# Minibinder design against an archaeal 4Fe-4S ferredoxin-type domain-containing protein

The target was a 4Fe-4S ferredoxin-type domain-containing protein from Archaea.

Target sequence: MSAGKKKFGLVFHPDKCSGCLDCEKACVKAHPSSVAAGKPRIKVSKNDGGKIKALMCVHCDSCPPSEVCPSALFEFHDEGKYWTLDEHRCFACMACIPRCPFDGVFFEGSFGVETAYSCDLCAGDPACVKACKPGALTLETHREE

Starting binder sequence: GSVEYFFNMAVMRSKRALRKLRNEPGLDDPRIETLLKILEELERIGYSPETADVYRDVKKILVEIVRQA

This is the structural model for those sequences.
């Protein structure tokens, strides 16, 4: 059991990250049928200070984006403790995007396939964690609260 | 309310996309006309849980067609 504050489901450890982007590549490969095919659901970059940052859904117990979706697309799966967003029902209003404190909801703006999209934890078996050789991405199944 | 507005906008965008695909050289998918007729009906009926379910199916097929183009 981990000490300290509440842990989230998917965790990024920037001090361990090599910047290889294998997580992004694995995520794209895992989602060939996505409305946003070819786009990763974790986005790793270097900030102004040279520090590595990841934008991703961390699968919070309470999801602020889910509270503002007018068509209620966000579903929490208690088995595996992850959120999914039904991309095919998305009306592309973008209301959810600014509500994520971790910037983990993205928008595909391409004509004909406009949708919000976010990490779905690969139904509990995340490809990005498996691809991350340095162990900078971990799946945490215990939550303190 | 706001869900009705965004549903109408989503239907309109899907219709525009299908019309563009209909004009695409080398793309001859018979589902395009069927989807356009369905979307015209969704536009007439308006948002409901039932029409949203139909729209989901339309969008799934639309995405499949877009990927072929």
């Amino acid at each position: 059991m981990s000490a300290g504050k509440k842990k989230f489901g998917l965790v990024f450890h920037p001090d361990k990250c090599s910047g290889c982007l294998d997580c992004e590549k694995a995520c794209v490969k895992a989602h060939p049928s996505s409305v946003a095919a070819g786009k990763p659901r974790i986005k790793v970059s270097k900030n102004d200070g040279g520090k590595i940052k990841a934008l991703m859904c961390v699968h919070c117990d309470s999801c602020p984006p889910s509270e503002v979706c007018p068509s209620a697309l966000f579903e929490f799966h208690d088995e595996g403790k992850y959120w999914t967003l039904d991309e095919h029902r998305c009306f592309a209003c973008m209301a959810c995007i600014p509500r994520c404190p971790f910037d983990g909801v993205f928008f595909e703006g391409s004509f004909g396939v406009e949708t919000a999209y976010s990490c779905d934890l690969c139904a509990g078996d995340p490809a990005c964690v498996k691809a991350c050789k340095p162990g900078a991405l971990t799946l945490e199944t215990h939550r303190e609260e | 309310g706001s869900v009705e507005y965004f549903f109408n906008m989503a239907v309109m965008r899907s219709k525009r996309a299908l019309r563009k695909l209909r004009n695409e050289p080398g793309l001859d998918d018979p589902r395009i006309e069927t989807l356009l007729k369905i979307l015209e009906e969704l536009e007439r009926i308006g948002y409901s849980p039932e029409t949203a379910d139909v729209y989901r199916d339309v969008k799934k097929i639309l995405v499949e067609i877009v990927r072929q183009a």

All structures and binding effects described here were computed, not measured.

## Trial 1: arginine 56 to methionine, lysine 60 to arginine

With these mutations, the binder was predicted to hold the target far less tightly than the starting design, the initial template. On binder helix 3, Arg56 had formed a salt bridge with target Asp86 and lain against His88 and Arg89, while Lys60 met the same histidine. The variant could not be placed reliably. Losing the charge at 56 may have mattered, but neither mutation was tested alone.

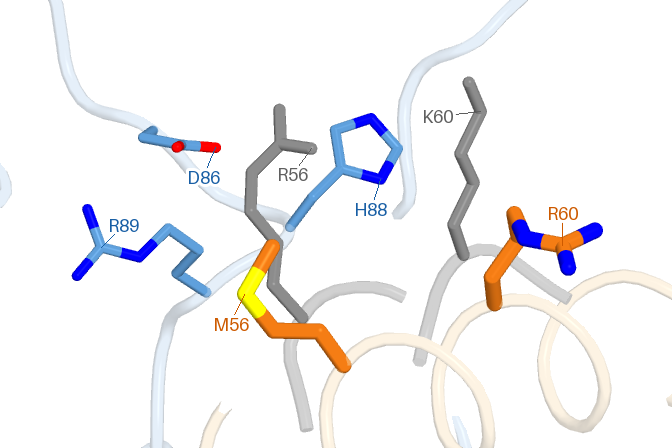
Arginine 56 to methionine and lysine 60 to arginine, with old side chains gray, new ones orange, and target Asp86, His88 and Arg89 blue. Only one of the repeated predictions is pictured each time, with dashes for its possible hydrogen bonds; the description keeps to bonds found in a majority of the models.

## Trial 2: phenylalanine 7 to methionine, tyrosine 55 to alanine

In silico, this pair sharply lowered predicted affinity. The binder's Phe7 and Tyr55 had converged on target Phe91 from helices 1 and 3. Removing both rings probably dismantled part of the pocket around it, and no dependable complex emerged.

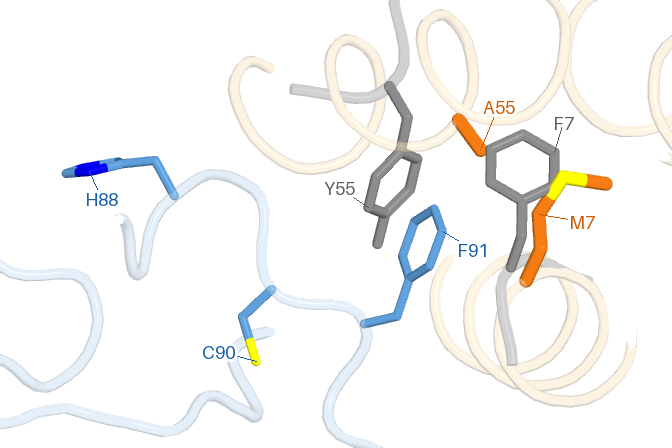
Tyrosine 55 to alanine and phenylalanine 7 to methionine, with target His88, Cys90 and Phe91.

## Trial 3: phenylalanine 6 to methionine, alanine 17 to tyrosine, tyrosine 55 to phenylalanine

Here the mutations greatly reduced computed binding. In the template, Phe6 touched target Phe91 and Cys93, Ala17 touched target Phe111, and Tyr55 rested against target Phe91. The variant's position was uncertain, so the lost ring, added bulk and missing hydroxyl all remained possible causes.

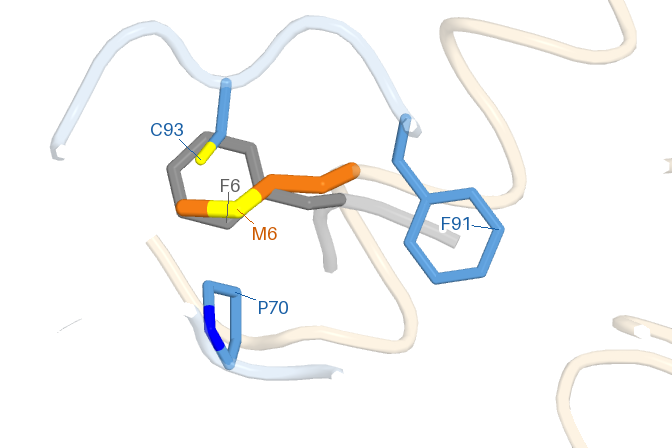
Phenylalanine 6 to methionine, with target Pro70, Phe91 and Cys93.

## Trial 4: asparagine 23 to lysine, alanine 52 to serine

When these mutations were introduced, the modelled complex was weaker. Binder position 23 made no lasting target contact in either form, and Ser52, like the alanine, only grazed target Arg89 and Phe91. The contacts did not explain the loss.

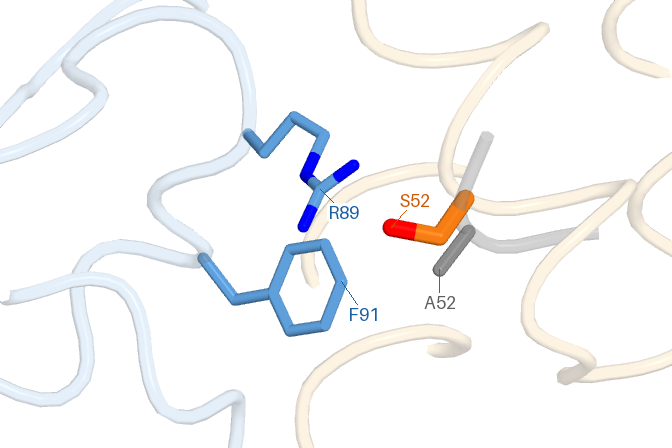
Alanine 52 to serine, with target Arg89 and Phe91.

## Trial 5: phenylalanine 7 to tyrosine, arginine 56 to glutamine

This variant behaved in the predictions as a severely compromised binder. It added a hydroxyl to a ring that had contacted target Phe91 and removed the charge that had paired with target Asp86. Either could have been costly, but there was no trustworthy structure to inspect.

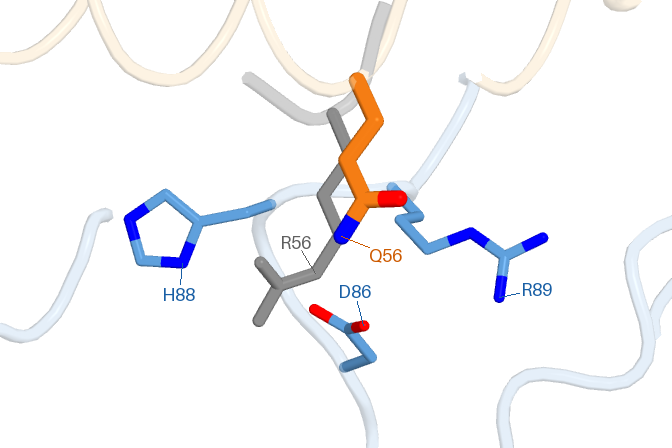
Arginine 56 to glutamine, with target Asp86, His88 and Arg89.

## Trial 6: arginine 13 to leucine, lysine 60 to serine

Together, these mutations pushed predicted binding steeply downward. Arg13, on binder helix 1, had hydrogen-bonded to the backbone of target Phe91, which a leucine side chain cannot do. Serine was probably too short to replace the binder's Lys60 against target His88. The binding mode was unresolved.

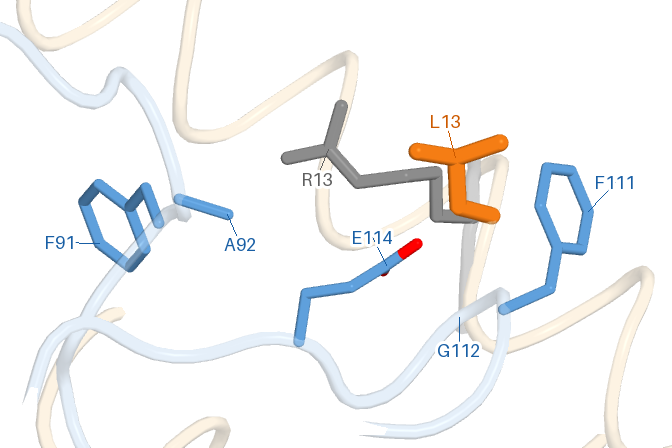
Arginine 13 to leucine, with target Phe91, Ala92 and Phe111.

## Trial 7: phenylalanine 7 to tryptophan, aspartate 53 to tryptophan, arginine 67 to phenylalanine

With these mutations, the modelled binder appeared to bind far less tightly. Its Phe7 had touched target Phe91, its Asp53 had formed a salt bridge with target Arg89, and its Arg67 had hydrogen-bonded to the target backbone from Ser33 to Val35. No reliable arrangement was found, plausibly because bulky aromatics could not reproduce those polar interactions.

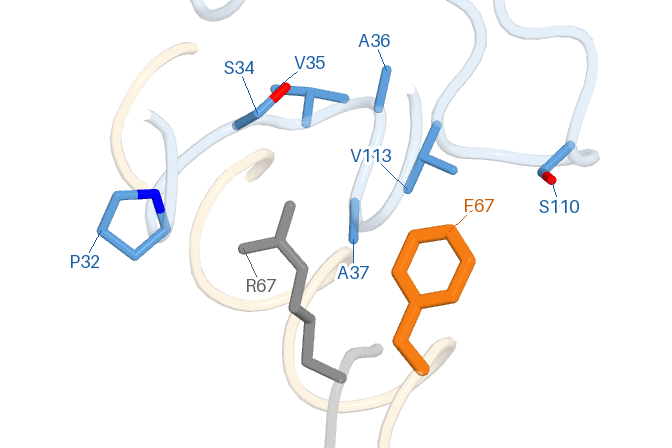
Arginine 67 to phenylalanine, with target Pro32, Ser34, Val35 and Ala37.

## Trial 8: arginine 13 to isoleucine, aspartate 53 to tyrosine

In silico, this pair was expected to lower affinity greatly. Isoleucine could not supply the side-chain hydrogen bond to the backbone of target Phe91, nor tyrosine the salt bridge to target Arg89. Either loss might explain why the variant lacked a well-defined placement. The starting design remained the template.

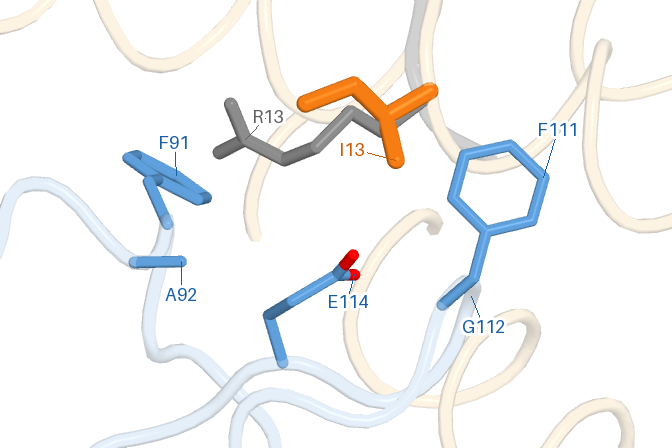
Arginine 13 to isoleucine, with target Phe91, Ala92 and Phe111.

## Trial 9: alanine 52 to glutamine, lysine 59 to histidine

Here the mutations raised predicted binding, and the variant became the template. Where the binder's Ala52 had only brushed target Arg89 and Phe91, Gln52 lay against both and hydrogen-bonded to target Ser71 and the Arg89 backbone. The binder's Lys59 had touched target His88 and bonded to the backbone of Cys90 and Glu114. His59 gave up those bonds, but hydrogen-bonded to target His88 and contacted both it and Val35.

Elsewhere, binder Arg67 gained a hydrogen bond to the backbone of target Pro32, and binder Arg56 approached the like-charged target Arg89. Glutamine's reach and histidine's ring could each have helped.

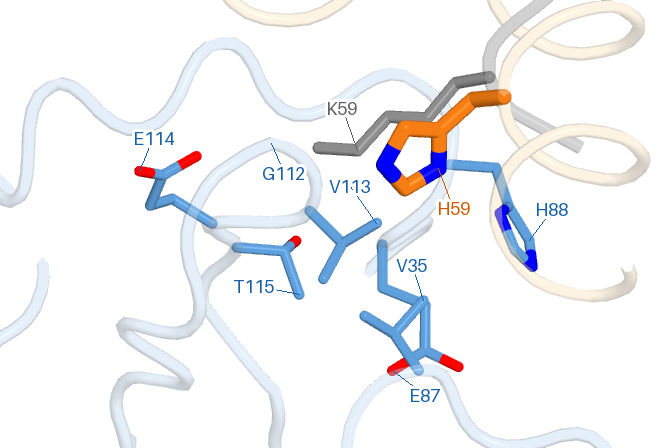
Lysine 59 to histidine, with target Val35, His88 and Glu114.

## Trial 10: alanine 10 to serine, lysine 60 to glutamine

When this pair was introduced, the predicted complex was far weaker than the new template's. Binder Ala10 had sat against target Phe91, and binder Lys60 against target His88. A hydroxyl may have been unwelcome beside the nonpolar phenyl ring, although the geometry was uncertain and the mutation at 60 could also have been responsible.

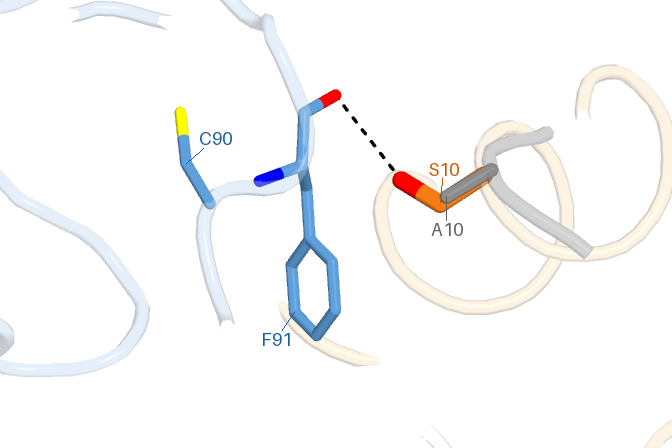
Alanine 10 to serine, with target Cys90 and Phe91.

## Trial 11: valine 3 to leucine, threonine 34 to glutamate

This variant was predicted to be an improved binder, and both mutations entered the template. Binder Leu3 met target Pro70, Ser71 and Phe91, as valine had, while position 34 on binder helix 2 had no persistent target contact before or after. Leucine may have filled the space more snugly, but the unchanged contacts left the cause open.

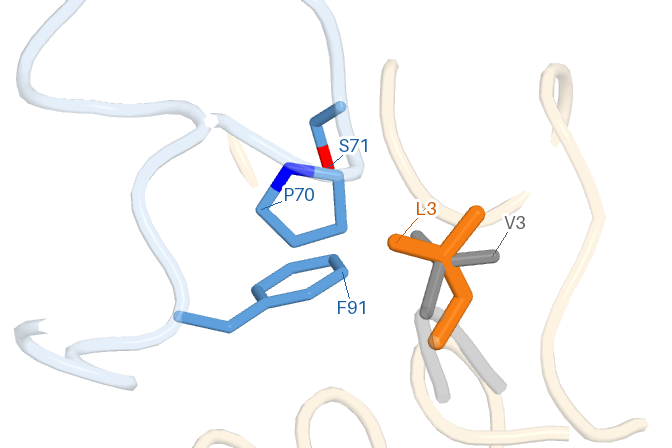
Valine 3 to leucine, with target Pro70, Ser71 and Phe91.

## Trial 12: phenylalanine 6 to histidine, valine 66 to glycine

These mutations drove computed binding far downward. Binder His6 kept the contacts with target Phe91 and Cys93. Binder Val66 had leaned on target Phe111 and Val113, whereas glycine only skimmed Phe111. Binder His59 gained contact with Val113, apparently too little to offset the lost side chain, the more polar ring at 6, or both.

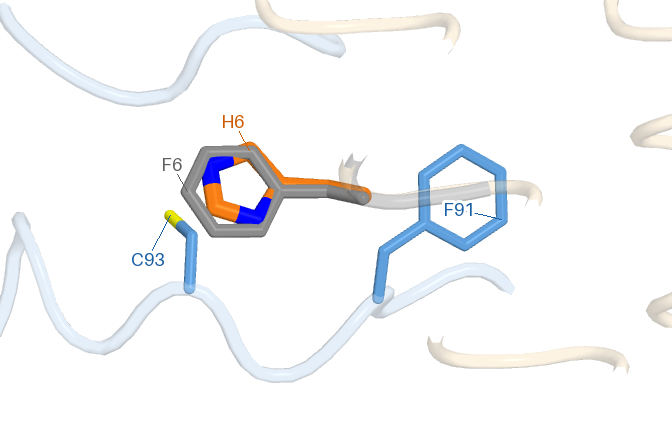
Phenylalanine 6 to histidine, with target Phe91 and Cys93.

## Trial 13: phenylalanine 6 to histidine, lysine 37 to arginine

With this pair, the binder was predicted to bind much less tightly. Its His6 again met target Phe91 and Cys93, its position 37 stayed out of regular contact, and its Arg56 regained the salt bridge to target Asp86. Suspicion fell on histidine, which is less hydrophobic than phenylalanine, though it was not tested alone.

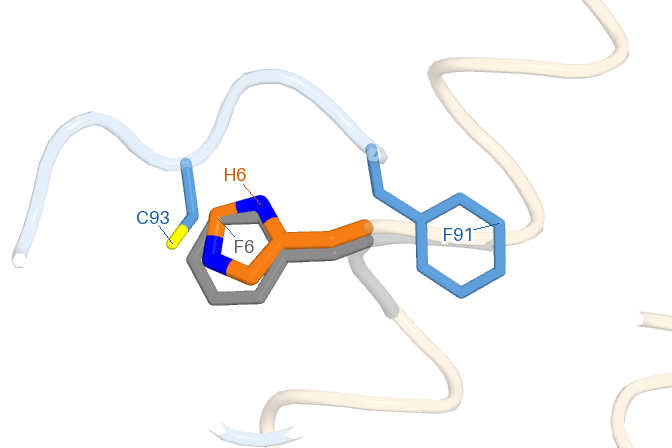
Phenylalanine 6 to histidine, with target Phe91 and Cys93.

## Trial 14: leucine 3 to proline, glutamate 50 to lysine

In silico, these mutations cut expected affinity sharply. Binder Leu3 had covered target Pro70, Ser71 and Phe91, while binder Glu50 had no consistent target partner. Proline may have spoiled that fit, or the charge reversal may have acted indirectly. The modelled complex was too uncertain to tell.

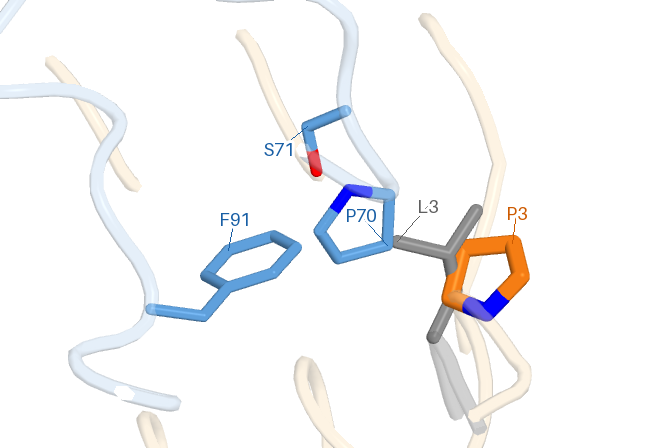
Leucine 3 to proline, with target Pro70, Ser71 and Phe91.

## Trial 15: leucine 3 to tyrosine, tyrosine 55 to valine

Here the pair lowered predicted binding by a wide margin. Both original binder residues had bordered target Phe91, and the variant found no convincing placement. Tyrosine may have been too large at 3, and valine too short at 55.

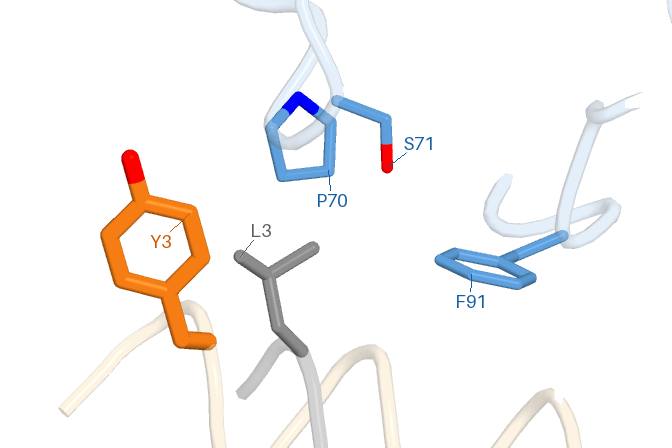
Leucine 3 to tyrosine, with target Pro70, Ser71 and Phe91.

## Trial 16: phenylalanine 6 to glutamate, aspartate 53 to histidine

When these mutations were introduced, the computed complex was far weaker and its geometry doubtful. A charge replaced the ring beside target Phe91 and Cys93, and target Arg89 lost its acidic partner on the binder. Both were plausible penalties, and the template from trial 11 stood.

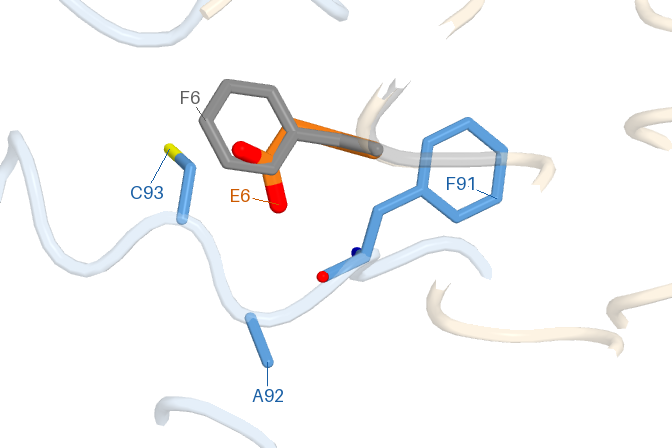
Phenylalanine 6 to glutamate, overlaid on the earlier design's pose, with target Phe91, Ala92 and Cys93.

## Trial 17: phenylalanine 6 to histidine, serine 14 to phenylalanine, valine 66 to glycine

This variant behaved as an improved binder in the predictions, and all three mutations were kept. Binder Ser14 had made no stable target contact, but Phe14 reached target Val113. His6 and Gly66 made the same contacts as in trial 12. That much poorer variant differed only at position 14, so the credit went to Phe14, which probably covered hydrophobic surface vacated by binder Val66.

Nearby, binder Tyr55 gained contact with target Arg89 and a hydrogen bond to the Cys90 backbone. Binder His59 gained contact with target Val35 but lost its hydrogen bond to the His88 side chain, and binder Val63 lost touch with both.

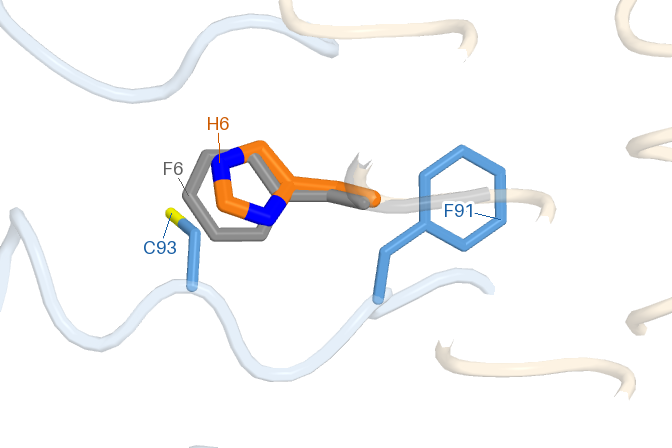
Phenylalanine 6 to histidine, with target Phe91 and Cys93.

## The resulting design and what the target favored

The trial 17 variant was the best overall, predicted to bind far better than the start. It carried Leu3, His6, Phe14, Glu34, Gln52, His59 and Gly66.

Final binder sequence: GSLEYHFNMAVMRFKRALRKLRNEPGLDDPRIEELLKILEELERIGYSPETQDVYRDVHKILVEIGRQA

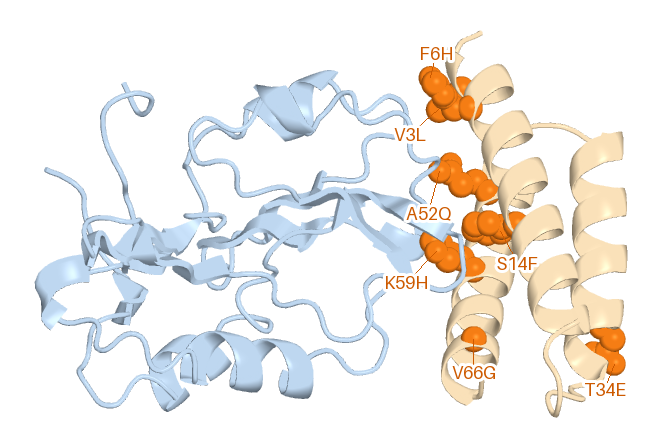
The final complex, with the target pale blue, the binder pale orange, and side chains that differ from the start as orange spheres.

The predictions favored a largely nonpolar pocket around target Phe91, built from binder Leu3, a small Ala10, and rings at 6, 7, 47 and 55. They also favored hydrophobic cover for target Val113, supplied by binder Phe14 alongside Leu62 and His59. His6 and Gly66 were tolerated with Phe14 present but never shown to help.

Around that core, the favored design used polar binder side chains: Arg13 to the backbone of target Phe91, Gln52 to target Ser71 and the Arg89 backbone, and acidic Asp53 to the charge of target Arg89. Binder Arg56, His59 and Lys60 flanked target His88, while binder Arg67 bonded to the target backbone at Pro32 and Ser34.

The predictions disfavored variants that stripped rings from the pocket, placed a charge in it, put proline or tyrosine at binder position 3, or replaced binder Arg13, Asp53, Arg56 or Lys60. Because those mutations came in combinations, the warnings were firmer for the sets tested than for any single residue.